The target was an ATP-binding protein from Corynebacterium durum, possibly just one domain of it: MIGENPIIVVDLKEKSMDIRIGFVDSGRELAITGVERVSGVSVSQQSEAVALIDGAMENDAAVVEFTDNKGRRYLVRSKQIAFVEVDNDTPRTVGFAG

The starting binder was an antibody Fv with heavy (HC) and light (LC) chains: VH: EVQLVESGGGLVQPGGSLRLSCAASEFPIKFRRLSWVRQAPGKGLEWVSVIEFLDDTDYADSVKGRFTISRDNSKNTLYLQMNSLRAEDTGVYYCARNKGRRFGYWGQGTLVTVSS VL: DIQMTQSPSSLSASVGDRVTITCQASQDIGDYLNWYQQKPGKAPKLLIFDATRLQTGVPSRFSASGSGTDFTFTISSLQPEDIATYYCHQGYSLPTTFGQGTRLEIK

Here is the predicted structure of the unmutated complex.
């Protein structure tokens, strides 16, 4: 029996990026799952997304655009953003009772 | 602390070339709006060039076609390639990190002298 | 291009004096007007942005007002360390431009 070649599995979690946005003067939040692009730039790492969003807000970009893995585009006015949370881990359902 | 350190200035003859460097520390330059601003001896401030946070570039008319702004993110360094230098390019060149529509952080400058 | 004209070009005042510098833009720039201080041999330092907002760490004796085309910068009580050249700067459009500067000296 020939030795099994290791199967290299690309973890889709490493390319799945969830972003939560809080707004100025509001308790509203926007949650976007599976973000692939920010303002037209492909982002695969948390640090890239964070740096890009921070740069856009520092430089008074009018809009920050998020594109998810289904092709939906979310246009958010940068001046209305109070905070952004970037989560590179997909929540597991290990704790559900189901 | 945020620091910007310019280097590469010196004496050069008209028509010559020079590359300025601006080493950044305490922040990554990727996705930052960064500018060059110059000051002729005894004169005021003149904006020279900007690289936008998504790498679009723009230039003062007086330097368009002769100067090129660029950055190397792996070295955390901004550059200004200056070609076809003229006497009126003489001055102190400052590297600046923009905060939107203002210059929030400045380096200490590097002197460029263009003289026969 | 938007021209920025400062007045006066130079000014001499005593410690404790109120100092006023004006800046006029050649067109309406809203509140996209900044003020910088440059001490001899040093880089400029941002003092005021968006016409009226004081940069963090800048003493409260510095203030500014205006919008549109006419802007004013004030030092309420001049201190010896305020000897510098002051520049206004429009951030409304590229090419972003500076006034010619006001050299402030102490008598």
């Amino acid at each position: 029996m020939i030795g099994e070649n290791p199967i290299i599995v690309v973890d889709l979690k490493e390319k799945s990026m969830d972003i939560r946005i809080g707004f100025v003067d509001s308790g509203r939040e926007l949650a976007i799952t599976g973000v692939e692009r920010v303002s037209g730039v492909s982002v695969s790492q948390q640090s890239e997304a964070v740096a890009l969003i921070d740069g856009a807000m520092e430089n008074d970009a009018a809009v920050v655009e998020f594109t998810d893995n289904k092709g939906r585009r979310y246009l958010v006015r940068s001046k209305q953003i109070a905070f952004v949370e970037v989560d590179n881990d997909t929540p597991r359902t290990v704790g559900f009772a189901g | 602390e945020v620091q910007l350190v310019e280097s590469g200035g010196g004496l050069v003859q008209p028509g010559g070339s020079l590359r300025l460097s601006c080493a950044a520390s305490e922040f990554p330059i990727k996705f930052r709006r960064l500018s060059w601003v110059r000051q002729a001896p005894g004169k005021g401030l003149e904006w020279v060039s900007v690289i936008e946070f998504l790498d679009d570039t723009d230039y003062a008319d007086s330097v368009k076609g002769r100067f090129t702004i660029s950055r190397d993110n792996s070295k955390n360094t901004l550059y200004l390639q200056m070609n076809s230098l003229r006497a009126e390019d003489t001055g102190v060149y400052y590297c600046a990190r923009n905060k939107g529509r203002r210059f929030g952080y400045w380096g200490q400058g590097t002197l460029v002298t263009v003289s026969s | 291009d938007i021209q920025m004209t400062q007045s006066p070009s130079s000014l001499s005042a005593s410690v404790g004096d109120r100092v006023t510098i004006t800046c006029q833009a050649s067109q309406d720039i809203g509140d996209y007007l900044n003020w910088y201080q440059q001490k001899p041999g040093k880089a400029p330092k941002l003092l005021i942005f968006d016409a009226t907002r004081l940069q963090t760490g800048v003493p409260s004796r510095f203030s500014a007002s205006g919008s549109g085309t006419d802007f004013t910068f004030t030092i309420s009580s001049l201190q010896p360390e305020d000897i510098a050249t002051y520049y206004c700067h429009q951030g409304y459009s590229l090419p972003t431009t500076f006034g010619q500067g006001t050299r402030l000296e102490i008598k």

The site centered on a helical stretch of the target, where acidic Glu48, Asp54 and Glu58 lay among Ala51, Leu52, Gly55, Ala56 and Asn59. Loop residues Ser39, Val41, Asp60 and Ala61 bordered it. Antibody residues are marked HC or LC and numbered sequentially along each chain; unmarked residue numbers belong to the target.

All structures and binding effects here, however plausible, were computed rather than measured. Each design was built on the best one so far, the current lead, which at first was the starting antibody.

## Design 1

HC Arg97→Asn changed a CDR-H3 residue that formed a salt bridge with target Glu58. The predicted binding outlook was negative, and the mutation was dropped.

No reliable complex emerged. Asparagine is shorter than arginine and uncharged, so losing the salt bridge was the likely cause.

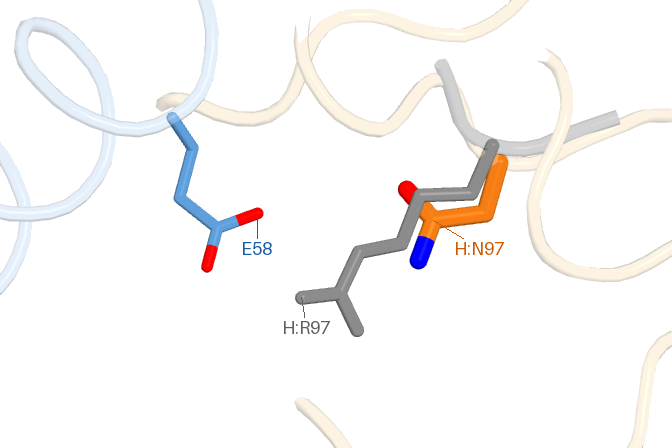
HC Arg97→Asn beside target Glu58, with the old side chain gray, the new one orange and the target blue, as in all the close-ups. Each close-up shows one of several predicted models, with close polar atoms joined by dashes; the text follows the consensus of the predictions, so the two can differ.

## Design 2

This design combined HC Lys30→Asp, Arg32→Lys and Phe53→Leu. In CDR-H1, HC Lys30 had paired with target Glu48, and HC Arg32 with Asp54 and Glu58. In CDR-H2, HC Phe53 had rested on Leu52, Gly55, Ala56 and Ala61. Introducing the three was predicted to lower binding, so the lead stood.

The docking became uncertain. Aspartate could repel Glu48, lysine bridges two carboxylates less readily than arginine, and leucine covers less surface than a ring. Any of these could have contributed.

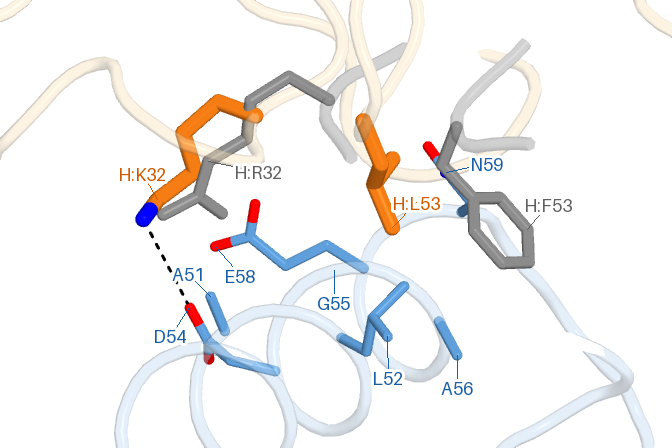
HC Phe53→Leu and Arg32→Lys with target Ala51, Leu52, Asp54, Gly55, Ala56, Glu58 and Asn59.

## Design 3

Next came HC Phe31→Tyr, Arg33→Asn and Gly100→Lys. HC Phe31 had lain against target Ala51 and Leu52, HC Arg33 against Asn59, and HC Gly100 had shared a backbone-to-backbone hydrogen bond with Glu58. Relative to the current lead, the predicted interaction was about as strong, and none was kept.

HC Tyr31 retained the packing and also touched and hydrogen-bonded to Glu48. HC Asn33 hydrogen-bonded to Asn59, while HC Lys100 kept the backbone bond and reached Asp60. Extra contacts brought no net gain, perhaps because benefits and costs cancelled.

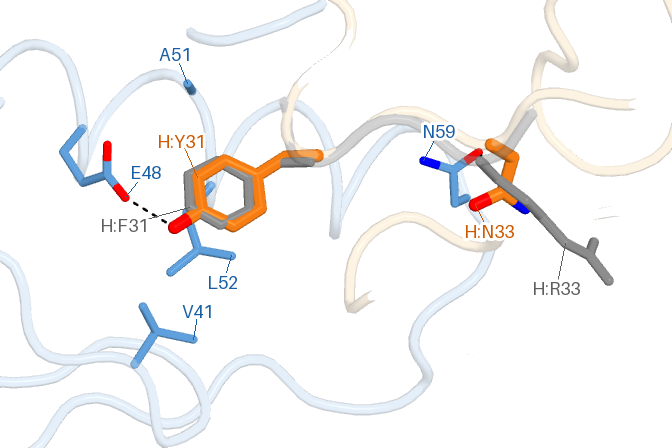
HC Phe31→Tyr and Arg33→Asn with target Val41, Glu48, Ala51, Leu52 and Asn59.

## Design 4

The mutations were HC Arg32→Thr, Leu54→Arg and Arg97→Glu. Both original arginines had formed salt bridges with target Glu58, and HC Arg32 with Asp54 too. HC Leu54 had only grazed Ser39, Val41 and Leu52. The takeaway was that predicted binding deteriorated, and the set was discarded.

The complex could not be modelled with confidence. Removing both partners of Glu58 and placing an acid near it was the plausible problem, which left the effect of HC Arg54 unknown.

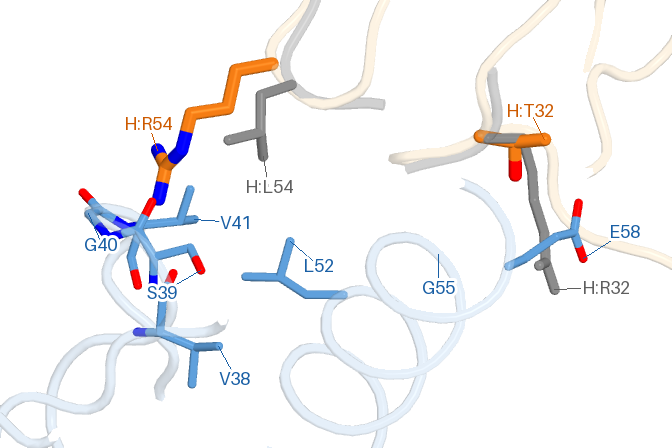
HC Leu54→Arg and Arg32→Thr, overlaid on the lead's pose, with target Val38 through Val41, Leu52, Gly55 and Glu58.

## Design 5

HC Phe31→Leu, Arg97→Asn and Asn98→His came together. The old residues had, respectively, packed on target Ala51 and Leu52, paired with Glu58, and brushed Glu58 and Asn59. With these on the binder, computed binding was down against the current lead, which stayed.

No dependable binding mode appeared. HC Arg97→Asn had been unfavorable alone, so it may have sufficed here; the other two could not be judged.

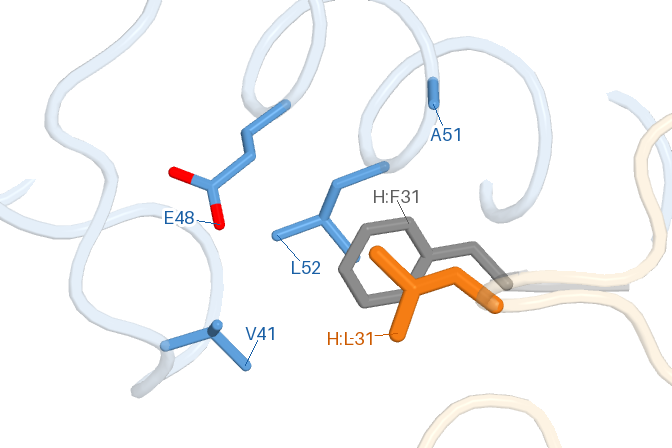
HC Phe31→Leu, overlaid on the lead's pose, with target Val41, Glu48, Ala51 and Leu52.

## Design 6

HC Leu54→Gln altered the residue that sat loosely beside target Ser39, Val41 and Leu52. Per the model, it probably lowered affinity, and it was not retained.

The antibody's placement was unresolved. Glutamine may have given up a little nonpolar contact without finding a polar partner, though such faint original contacts offered little explanation.

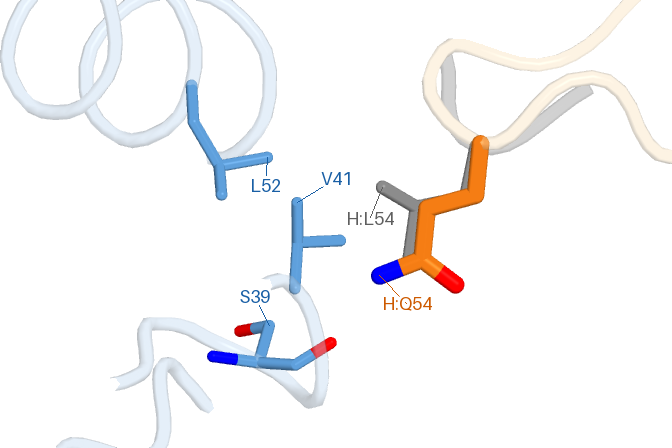
HC Leu54→Gln, overlaid on the lead's pose, with target Ser39, Val41 and Leu52.

## Design 7

HC Arg101→Trp replaced a CDR-H3 residue in marginal contact with target Asp60. The computed outlook for binding was negative, leaving the lead unchanged.

There was no trustworthy structure to inspect. Losing a positive charge near an acidic surface, or crowding the loop with a bulky ring, might have mattered, but the contacts did not settle it.

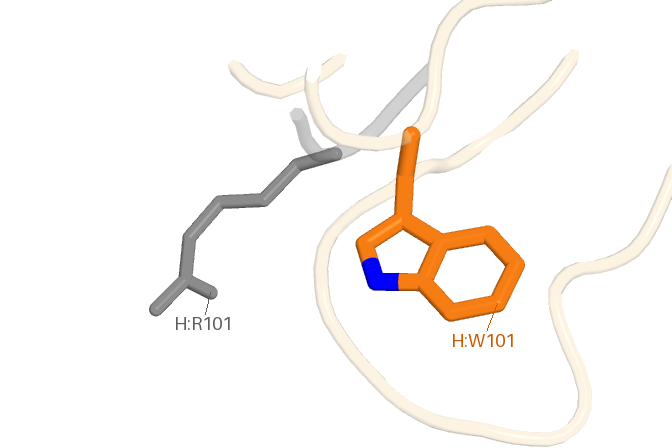
HC Arg101→Trp, with no target residue near enough to draw.

## Design 8

This design carried HC Arg33→Thr, Phe53→Tyr and Leu54→Arg. HC Arg33 had leaned on target Asn59, HC Phe53 had covered Leu52, Gly55, Ala56 and Ala61, and HC Leu54 had skimmed Ser39, Val41 and Leu52. Introducing them was predicted to raise binding greatly, and this became the current lead.

HC Thr33 hydrogen-bonded to Asn59. HC Tyr53 stayed on the helix, touching Asn59 instead of Ala61. HC Arg54 packed on Val41 and hydrogen-bonded to the Ser39 backbone. Elsewhere, HC Phe31 reached Val41, HC Lys99 met Glu58, and the HC Gly100 backbone bonded to Asn59.

The whole interface seemed to fit more closely, though no single mutation could take the credit. HC Arg54 had also appeared in design 4, where the lost salt bridges may have masked any benefit.

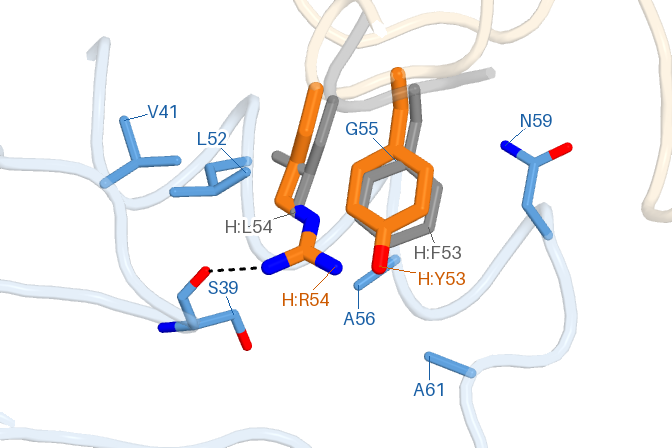
HC Phe53→Tyr and Leu54→Arg with target Ser39, Val41, Leu52, Gly55, Ala56, Asn59 and Ala61.

## Design 9

HC Thr33→Ile and Lys99→Phe changed the hydrogen-bond partner of target Asn59 and a residue lying against Glu58. Relative to the current lead, the modelled interaction was far weaker, and both were rejected.

No convincing complex formed in the model. Isoleucine is branched like threonine but lacks its hydroxyl, and phenylalanine lacks lysine's charge. Two greasy side chains probably suited this polar end of the helix poorly.

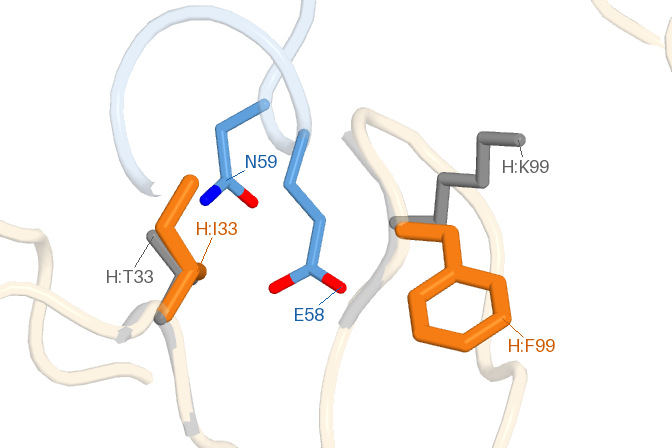
HC Lys99→Phe and Thr33→Ile, overlaid on the lead's pose, with target Glu58 and Asn59.

## Design 10

The next set was HC Lys30→Arg, Arg32→Leu and Gly100→Tyr. HC Lys30 had paired with target Glu48, HC Arg32 with Asp54 and Glu58, and the HC Gly100 backbone had bonded to Glu58 and Asn59. The prediction was that binding deteriorated sharply, so the lead held.

The orientation was again uncertain. Leucine could replace neither salt bridge of HC Arg32, and tyrosine may have crowded the loop, but the effects were inseparable.

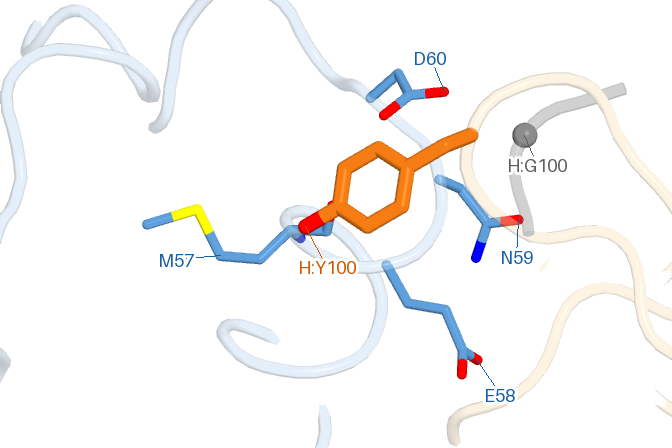
HC Gly100→Tyr, overlaid on the lead's pose, with target Met57, Glu58, Asn59 and Asp60.

## Design 11

HC Arg54→Ser, Asn98→Phe and Gly100→Thr were made together. HC Arg54 had engaged target Ser39 and Val41, HC Asn98 had barely reached Glu58 and Asn59, and HC Gly100 had bonded to both of those. Predicted binding was down against the current lead, and none went forward.

HC Ser54 only grazed the target loop, and HC Phe98 remained peripheral. HC Thr100 packed on Glu58 and kept that backbone bond, but lost the one to Asn59. New packing by HC Arg32, Thr33 and Arg101 did not compensate. Serine's short reach was one plausible cause.

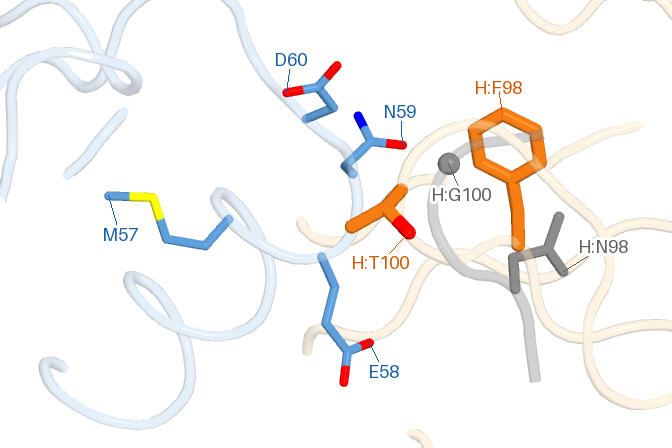
HC Gly100→Thr and Asn98→Phe with target Met57, Glu58, Asn59 and Asp60.

## Design 12

HC Tyr53→Glu exchanged the ring that lay across target Leu52, Gly55, Ala56 and Asn59. Per the model, affinity probably fell steeply, and tyrosine stayed.

No credible pose remained. Glycine and alanine leave a flat, nonpolar patch on a helix, well suited to an aromatic ring. Glutamate likely lost that packing while bringing negative charge to an already acidic surface.

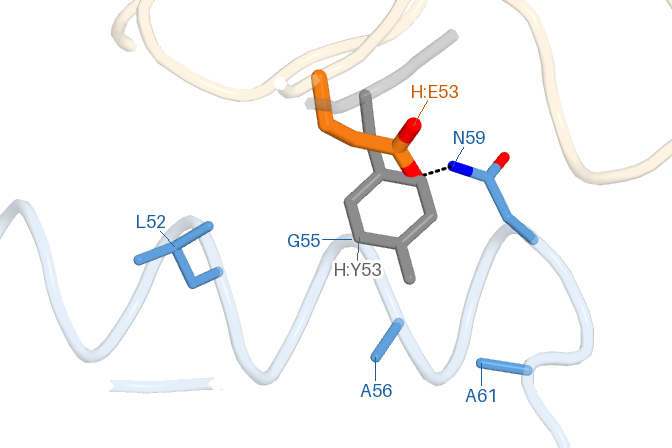
HC Tyr53→Glu with target Leu52, Gly55, Ala56, Asn59 and Ala61.

## Design 13

HC Lys30→Arg and Gly100→Ser altered the salt-bridge partner of target Glu48 and the residue whose backbone bonded to Glu58 and Asn59. The predicted binding outlook was negative, and neither was adopted.

HC Arg30 kept the salt bridge and added packing on Glu48. HC Ser100 kept the Glu58 bond and traded the Asn59 bond for one to Asp60. These reasonable-looking contacts did not clearly explain the decline.

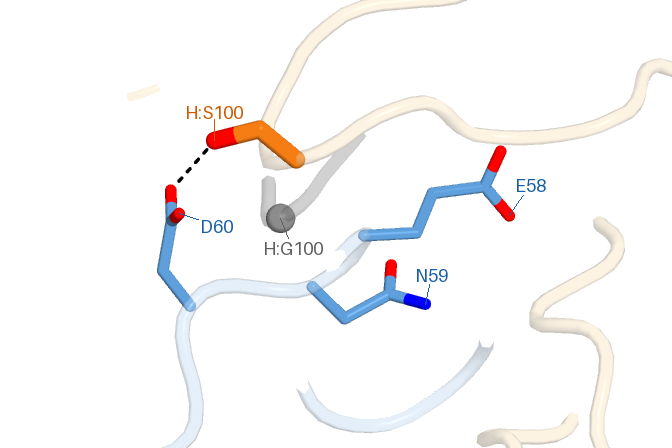
HC Gly100→Ser with target Glu58, Asn59 and Asp60.

## Design 14

HC Thr33→Asn swapped the residue hydrogen-bonded to target Asn59 for another polar one. Introducing it was expected to lower binding, so threonine remained.

HC Asn33 touched Asn59 without bonding to it. HC Tyr53 also lost contact with Asn59, and HC Lys99 with Glu58. Asparagine had made the hydrogen bond in design 3, so threonine's advantage probably lay in its fit among these particular neighbors.

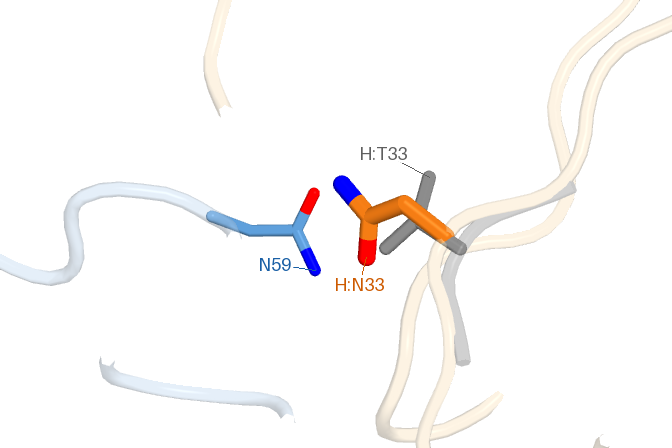
HC Thr33→Asn with target Asn59.

## Design 15

HC Asp58→Tyr, in CDR-H2, was paired with HC Arg101→Lys. Neither old residue touched the target consistently in the current lead. Relative to that lead, the predicted interaction was stronger, and both mutations were carried forward.

Neither new residue made steady contact either, so the contacts did not explain the gain. Removing a negative charge might have helped against an acidic target, but the two mutations were never separated.

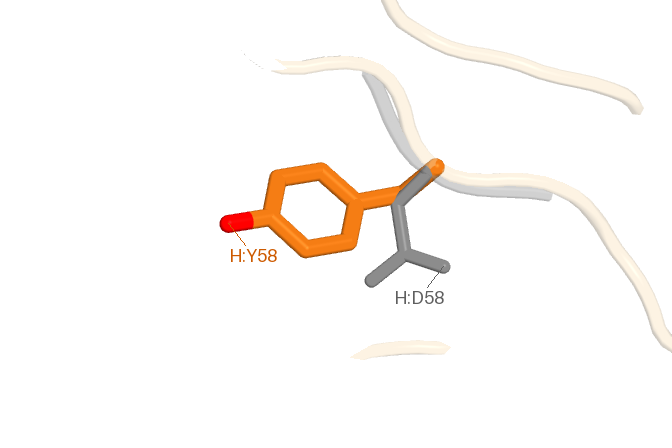
HC Asp58→Tyr, with no target residue near enough to draw.

## Design 16

HC Phe31→Tyr added a hydroxyl to the ring packed against target Val41, Glu48, Ala51 and Leu52. The takeaway was that predicted binding improved, making this the current lead.

HC Tyr31 stayed on Ala51 and Leu52, left Val41, and hydrogen-bonded to Glu48. HC Tyr53 regained Ala61, and LC Tyr32 bonded to target Lys79, while HC Gly100 lost its bond to Asn59. The hydroxyl likely helped by adding a polar anchor beside the ring's nonpolar seat. In design 3, the accompanying mutations or the different background may have hidden this benefit.

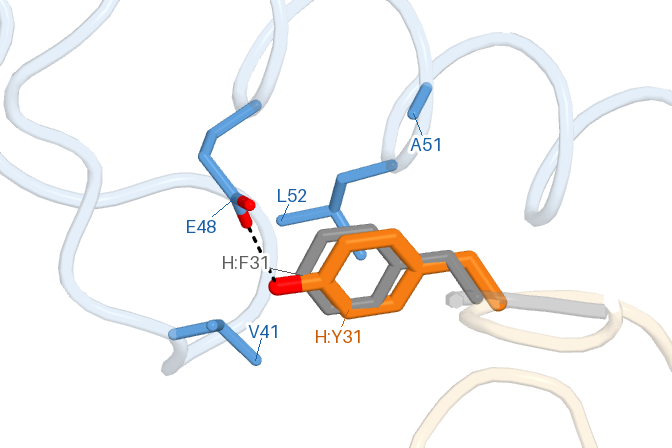
HC Phe31→Tyr with target Val41, Glu48, Ala51 and Leu52.

## Design 17

HC Arg32→Asn, Arg54→His and Arg97→His replaced three arginines. HC Arg32 had paired with target Asp54 and Glu58, HC Arg54 had held the Ser39 backbone and packed on Ser39 and Val41, and HC Arg97 had paired with Glu58. Computed binding was far down against the current lead, which was retained.

No well-defined complex resulted. Asparagine is neutral and histidine mostly so, and both are shorter than arginine, so the salt bridges and the reach to the target loop were probably lost together.

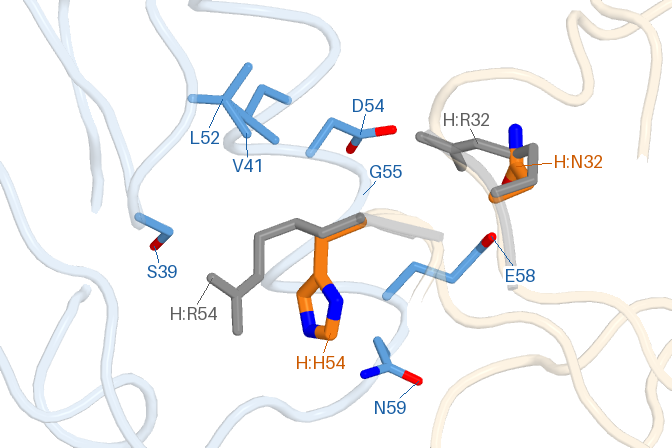
HC Arg54→His and Arg32→Asn, overlaid on the lead's pose, with target Ser39, Val41, Leu52, Asp54, Gly55, Glu58 and Asn59.

## The resulting antibody

The best overall was design 16: VH: EVQLVESGGGLVQPGGSLRLSCAASEFPIKYRTLSWVRQAPGKGLEWVSVIEYRDDTYYADSVKGRFTISRDNSKNTLYLQMNSLRAEDTGVYYCARNKGKRFGYWGQGTLVTVSS VL: DIQMTQSPSSLSASVGDRVTITCQASQDIGDYLNWYQQKPGKAPKLLIFDATRLQTGVPSRFSASGSGTDFTFTISSLQPEDIATYYCHQGYSLPTTFGQGTRLEIK

It carried HC Phe31→Tyr, Arg33→Thr, Phe53→Tyr, Leu54→Arg, Asp58→Tyr and Arg101→Lys. Its interface was confidently modelled, and its predicted binding was far better than the starting antibody's.

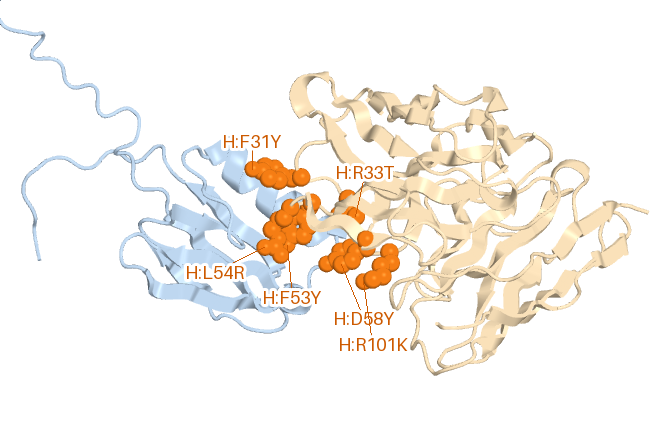
The whole final complex, with the target pale blue, the binder pale orange and side chains that differ from the start as orange spheres.

## What the target wanted

The predictions favored long, positive side chains facing the helix's acids: HC Lys30 at target Glu48, HC Arg32 at Asp54 and Glu58, and HC Arg97 at Glu58, with HC Lys99 alongside. Only HC Arg97 was tested alone, but every design that replaced HC Arg32 also fared worse.

On the nonpolar face, they favored aromatic rings: HC Tyr31 over Ala51 and Leu52, with its hydroxyl on Glu48, and HC Tyr53 across Leu52, Gly55 and Ala56. At the edges, they preferred the compact hydroxyl-bearing HC Thr33 for Asn59 and the long HC Arg54 for Ser39 and Val41. HC Gly100 supplied a backbone bond to Glu58, and no design replacing it came out ahead. LC Tyr32 added a hydrogen bond to Lys79.

The predictions argued against neutralizing or reversing the salt-bridging charges, putting an acid on the flat helical patch, and placing greasy side chains beside Glu58 and Asn59. They also showed that extra contacts did not always mean better predicted binding, and that a mutation from an unsuccessful combination could deserve another try.